Student: Which surface does this minibinder cover? Its target is a sortilin N-terminal domain-containing protein from a Poribacteria bacterium.

Target: MIGCRVDKLTPDATWALINADIPTGQYRVPMAEHQGTLYTVSVDEALASEDGGETWNTLGTRPKGTANGLIVTTAIQKHDPKAPVTLYLALQEKGIFRSTDVGQHWTPL

Starting design: QRILERADEYLRENQPVMDRMPPAILRAEGAEDDPEALARLRRSPIGFPLPDEDGRPVYLVRRYQ

Modelled complex:
Amino acid sequence: MIGCRVDKLTPDATWALINADIPTGQYRVPMAEHQGTLYTVSVDEALASEDGGETWNTLGTRPKGTANGLIVTTAIQKHDPKAPVTLYLALQEKGIFRSTDVGQHWTPL
Amino acid sequence: QRILERADEYLRENQPVMDRMPPAILRAEGAEDDPEALARLRRSPIGFPLPDEDGRPVYLVRRYQ
């Protein structure tokens, strides 16, 4: 899927426009992309989509709170690109939570 | 062009959280002095919600090349 370029916002980056039917419907939720997979959250769950946001699968139950940010990346202390990704979820007034098992369990940083 | 304006508005509203997460993550992971890890986190592809267009939620996902 070729997205829209938005060079003026971040000149050294490209931007893709994604139409996503995320189950929450009612709230702005953060989204992240890693290696072609989209990640987001609903009220209760962490979710992933491998088809550009057309369908979403549950990863696990997330910590309660208003989600402000989401970062998904290869584990920082690991050099192995095949290691499971680490998810970092920022909750308003609750700090950042980490999952090292792809959204199944979360611990505060 | 309207999408660019909406993305810019969203970035201004949400930039403080996005700026704070990478340093906090590195501190918790014991990698505070790793500038390459910081850059990787700051360049991580993330999506920004935009107001609905034609009744469907729309996200703008940032990717670095």

Tutor: The binder's second strand pairs with target residues T14 to A20, and its first runs beside target M31. Its helices cover a largely hydrophobic patch around target I71, I76 and Y88. Every structure and change in binding here is computed, not measured.

Student: What happens with I3V and L41W?

Tutor: The variant is predicted to bind worse. Binder I3 grazed target L17, and L41 rested against target T73 and I76. Tryptophan may be too bulky there, but no reliable pose emerges to show it.

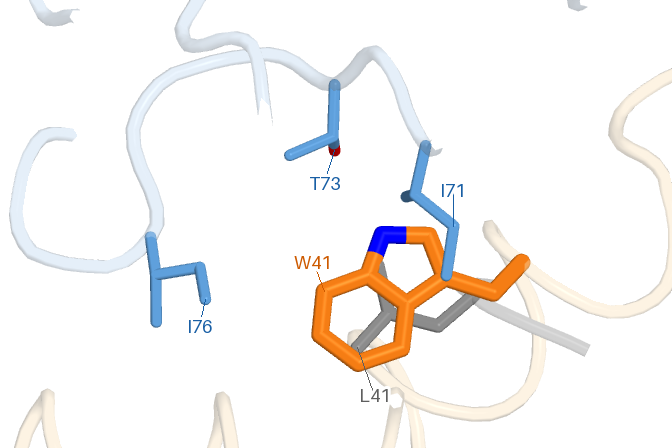
L41W near target I71, T73 and I76, with the old side chain gray, the new orange and target residues blue. The close-ups each come from a single predicted structure, whose polar contacts are dashed; only those that persist from model to model count as bonds in the text.

Student: And I3H with L41A?

Tutor: Predicted affinity is about the same. The binder shifts, with H3 against target L17 and A41 against target I71, so a small residue seems tolerable at 41.

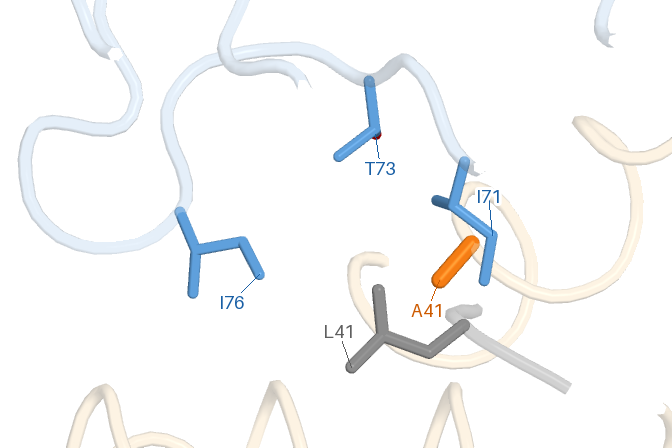
L41A beside target I71, T73 and I76.

Student: What about M21A and V61A?

Tutor: Predicted binding hardly changes. Binder M21 nestled among target G69, I71, Y88, A90 and I96, while V61 touched target I18. Both alanines only skim the surface, but the pose shifts, and new hydrogen bonds from binder S44 to target E33 may compensate.

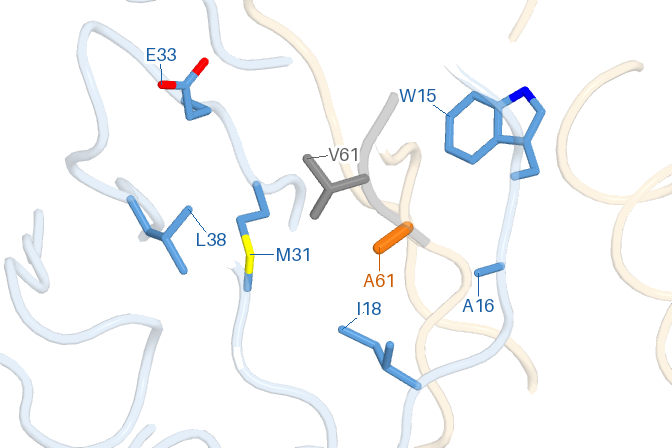
V61A near target A16, I18 and M31.

Student: How do L4E and F48L fare?

Tutor: They leave predicted affinity roughly level. Binder residue 4 moves from target V6 to W15, while residue 48 loses its hold on that tryptophan, perhaps an even trade.

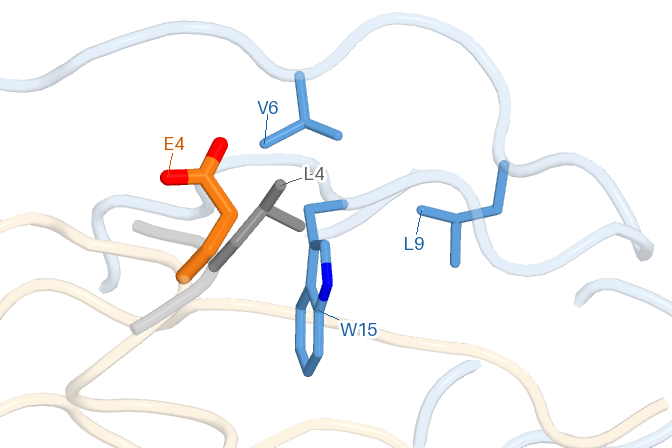
L4E with target V6, L9 and W15.

Student: And E29K with Y59E?

Tutor: Predicted affinity is lower, with no dependable pose. Binder E29 formed a salt bridge with target R98, which lysine could repel. Binder Y59 lay against target A20, I22, V29 and M31, nonpolar company ill suited to glutamate. Either substitution could be responsible.

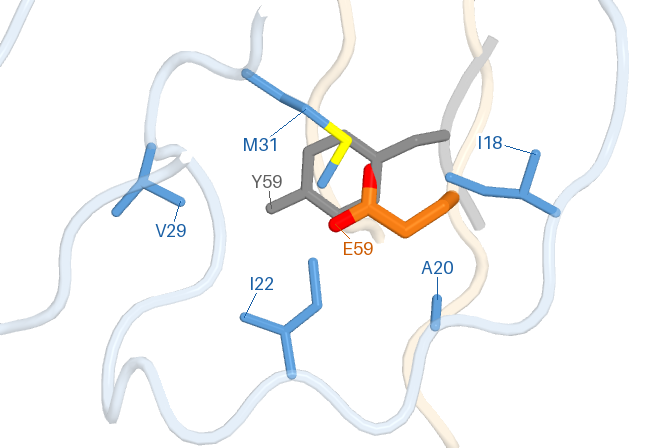
Y59E among target A20, I22, V29 and M31.

Student: What do G30H and V61D do?

Tutor: This variant is predicted to bind far worse and cannot be placed with confidence. Binder G30 only brushed target Q77, whereas V61 paired with target A16 and touched I18. Burying a charge in that strand pairing is a plausible cause, though it isn't isolated.

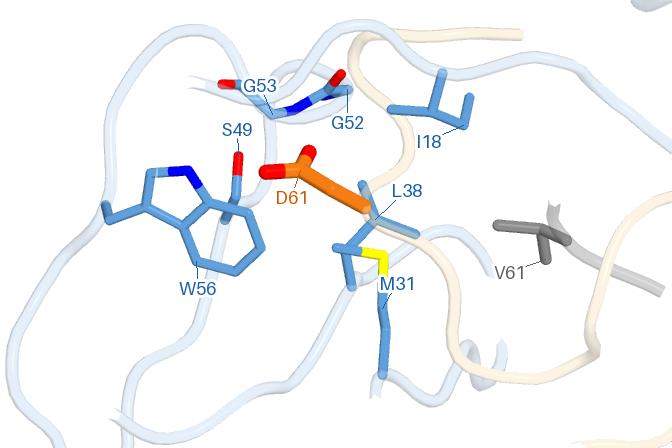
V61D laid onto the earlier pose, near target I18, M31 and L38.

Student: What about Y59W and Q65R?

Tutor: The variant is predicted to bind better and replaces the start as the best design so far. Binder W59 keeps the backbone hydrogen bond to target I18 and tyrosine's nonpolar neighbours, and also reaches target T40 and W56. Binder residue 65 leaves target T14 and just grazes D12, so the larger ring is the likelier contributor.

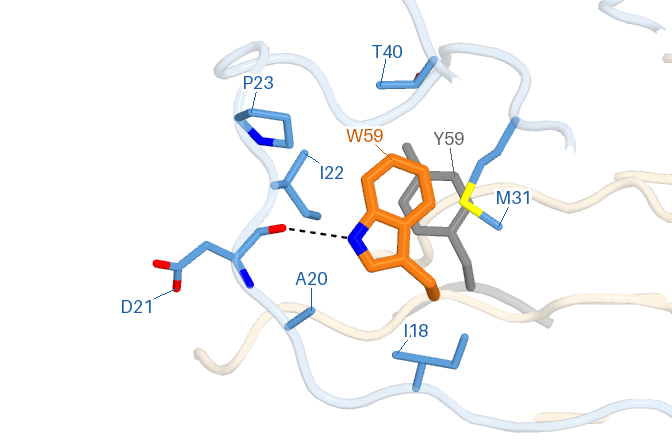
Y59W among target I18, I22, M31 and T40.

Student: Building on that, R40E and L60F?

Tutor: Predicted affinity is lower. Binder residue 40 trades a hydrogen bond to target T74 for contact with A75. Binder F60 touches target W15 and L17, as leucine did. The lost bond, or reduced packing on target I76 elsewhere, may account for it.

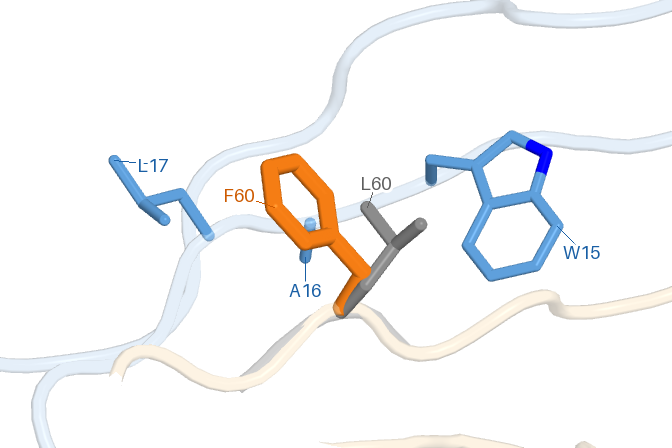
L60F beside target W15, A16 and L17.

Student: And V61Y with Y64I?

Tutor: That variant is predicted to bind worse. Binder Y61 still touches target I18 and M31 but loses the backbone bond to A16, and I64 gives up target D12 and A13. Both may loosen the strand pairing.

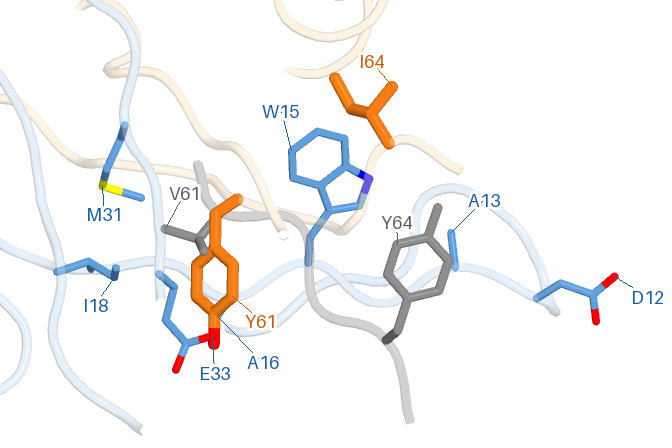
V61Y and Y64I along target D12, A13, A16 and I18.

Student: What comes of E5W and N14Q?

Tutor: Predicted binding is essentially unchanged. Binder residue 5 loses contact with target I2, and residue 14 still only skims target N68. Both seem peripheral.

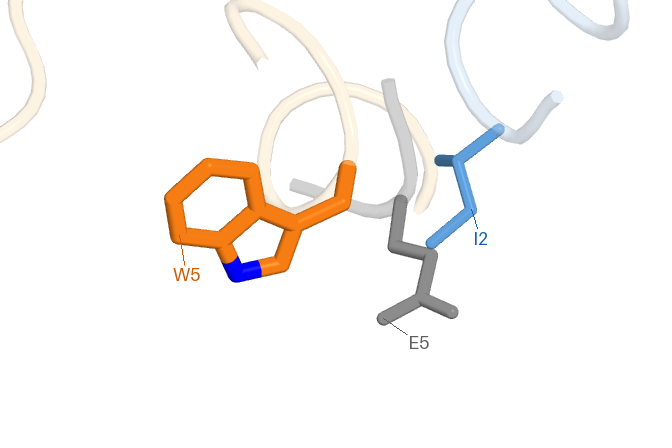
E5W near target I2.

Student: How about M21S and A28Y?

Tutor: Predicted affinity is far lower, and the pose is unresolved. Serine puts a polar group in binder M21's hydrophobic site, while tyrosine may crowd target L109, which binder A28 touched. Since alanine was tolerated at 21, lost bulk alone seems an insufficient explanation.

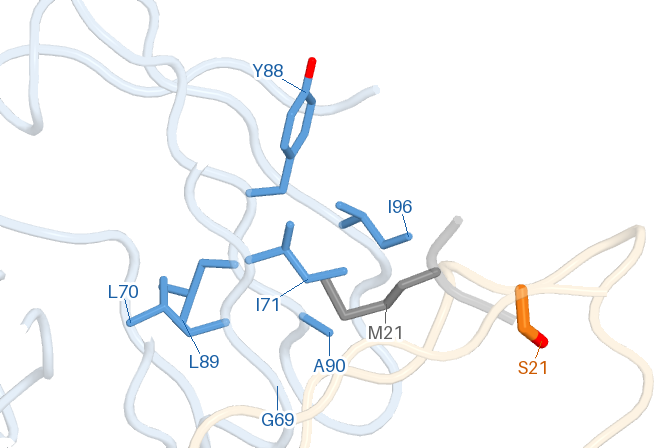
M21S laid onto the earlier pose, among target I71, Y88, A90 and I96.

Student: And A28L with R63Y?

Tutor: It is predicted to bind far worse, with no trustworthy pose. Leucine enlarges the side chain facing target L109, and tyrosine cannot reproduce binder R63's salt bridge to target E33. Their effects can't be separated.

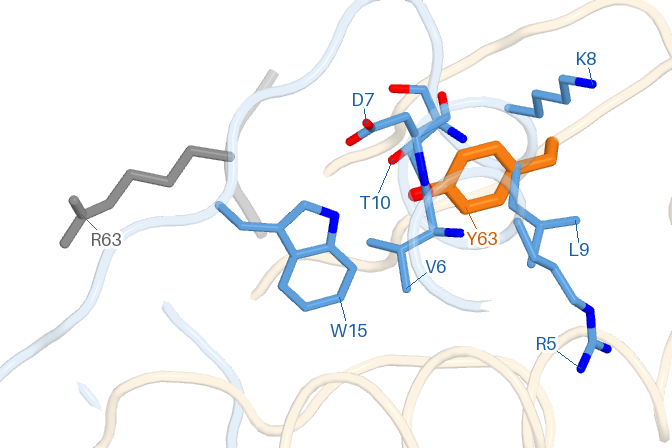
R63Y laid onto the earlier pose, with target V6, L9 and W15.

Student: What about G47T and R63Q?

Tutor: Predicted affinity is lower. Binder T47 still contacts target M31 but loses the backbone-to-backbone bond. Binder Q63 stays paired with target T14 without bridging to E33, and binder R43's salt bridge to target D12 also goes. The losses may add up.

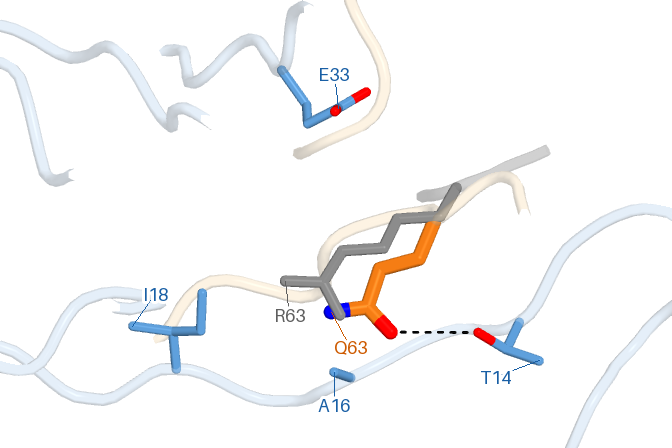
R63Q near target T14, A16 and E33.

Student: And R12N with S44G?

Tutor: The variant is predicted to bind worse. Binder N12 removes a positive charge near target R5, which ought to help, but G44 loses light contact with target I71, V72 and T73. Glycine may loosen the loop, since neighbouring bonds to target D12 and E33 disappear.

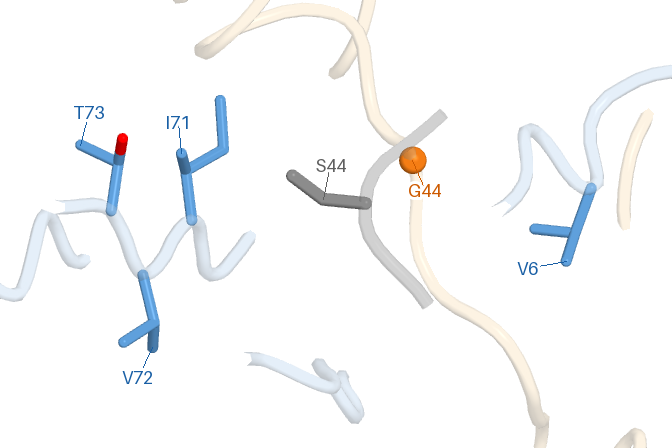
S44G beside target I71, V72 and T73.

Student: What do A28G and G47P give?

Tutor: Far lower predicted affinity, and no reliable placement. Binder G47 shared a backbone hydrogen bond with target M31, and proline, rigid and lacking an amide hydrogen, could disrupt that strand. Glycine at 28 may also weaken the helix and its contact with target L109.

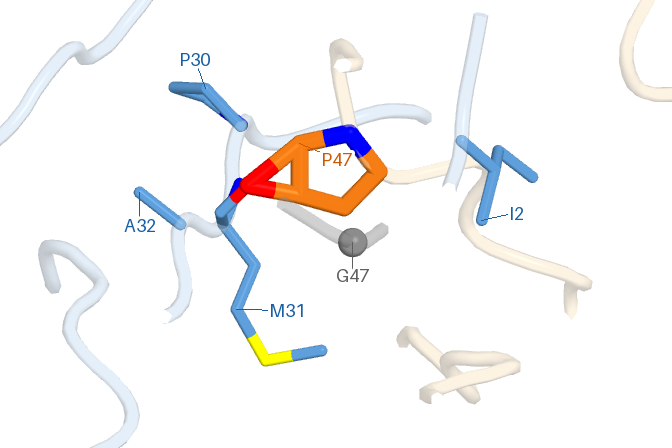
G47P near target P30, M31 and A32.

Student: How about L11Y and E13R?

Tutor: Predicted binding stays similar. Binder Y11 keeps target W15 but loses V6, and R13 turns a salt bridge with target R28 into a meeting of like charges. New contacts from binder L4 and A7 to target W15 may offset that.

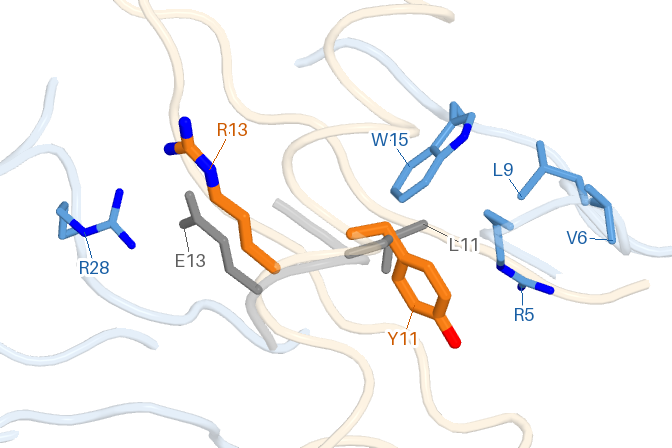
L11Y and E13R with target V6, W15 and R28.

Student: And D8E with M18Y?

Tutor: This is predicted to bind far better and becomes the best design so far. Binder M18 had no lasting contact, but Y18 lies against target G69 and I71 and hydrogen-bonds to the L70 backbone, suiting a ring with a polar tip. The longer binder E8 adds a salt bridge to target R5. Either or both may supply the gain.

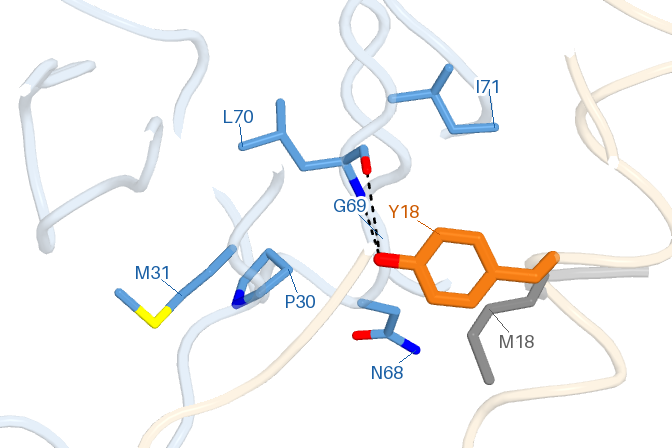
M18Y beside target G69, L70 and I71.

Student: From there, L4S and P45Q?

Tutor: Predicted affinity is far lower. Binder S4 loses target V6, and Q45 leaves target E33 for I71. The pose shifts, breaking binder Y18's bond to target L70. Proline may have held the loop in shape, as its E33 contact alone was dispensable in earlier variants.

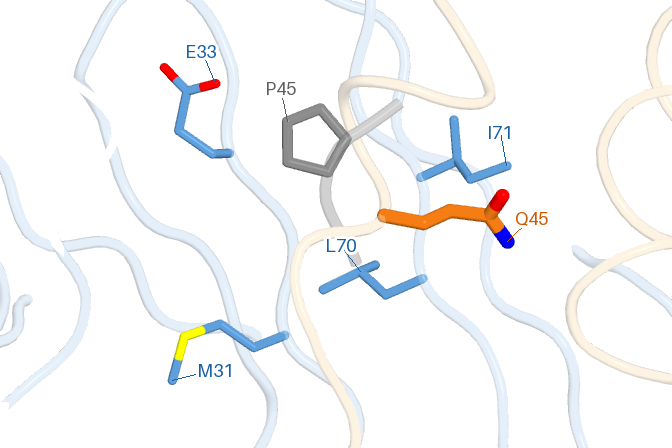
P45Q near target E33, L70 and I71.

Student: What about P51D and L60M?

Tutor: Predicted affinity is higher, and both are kept. Binder D51 adds a hydrogen bond to target Y27, which proline only touched. Flexible M60 retains leucine's contacts with target W15 and L17. The new bond is a plausible cause, though methionine may contribute.

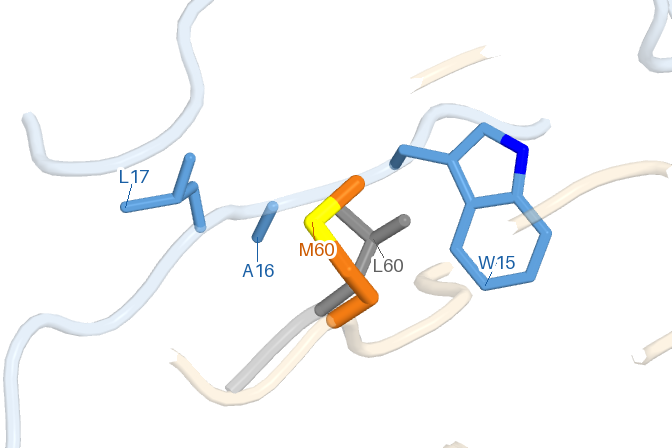
L60M beside target W15, A16 and L17.

Student: Which design is best overall?

Tutor: That one, predicted to bind far better than the start. It carries D8E, M18Y, P51D, Y59W, L60M and Q65R: QRILERAEEYLRENQPVYDRMPPAILRAEGAEDDPEALARLRRSPIGFPLDDEDGRPVWMVRRYR

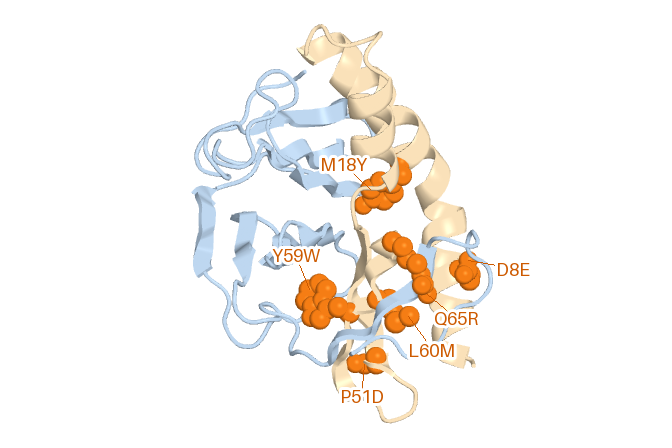
The final complex, target pale blue and binder pale orange, with substituted side chains as orange spheres.

Student: So what does this target want from a binder?

Tutor: The predictions favor a strand whose residues 59, 61 and 63 pair with target I18, A16 and T14. Along it, they favor a large aromatic at 59, a flexible nonpolar chain at 60, a compact nonpolar one at 61 and arginine at 63 facing target E33. Nearby, they favor binder P45, G47 and a hydrogen-bonding partner for target Y27 at 51.

On the first helix, they favor tyrosine at 18 against target G69 to I71, a nonpolar residue at 21, alanine at 28 and glutamate at 29 opposite target R98.

They argue against acidic residues at binder 59 or 61, bulky rings at 41 or 61, and replacing binder A28, P45, G47 or R63. Because the substitutions came in pairs, each of these preferences remains an inference.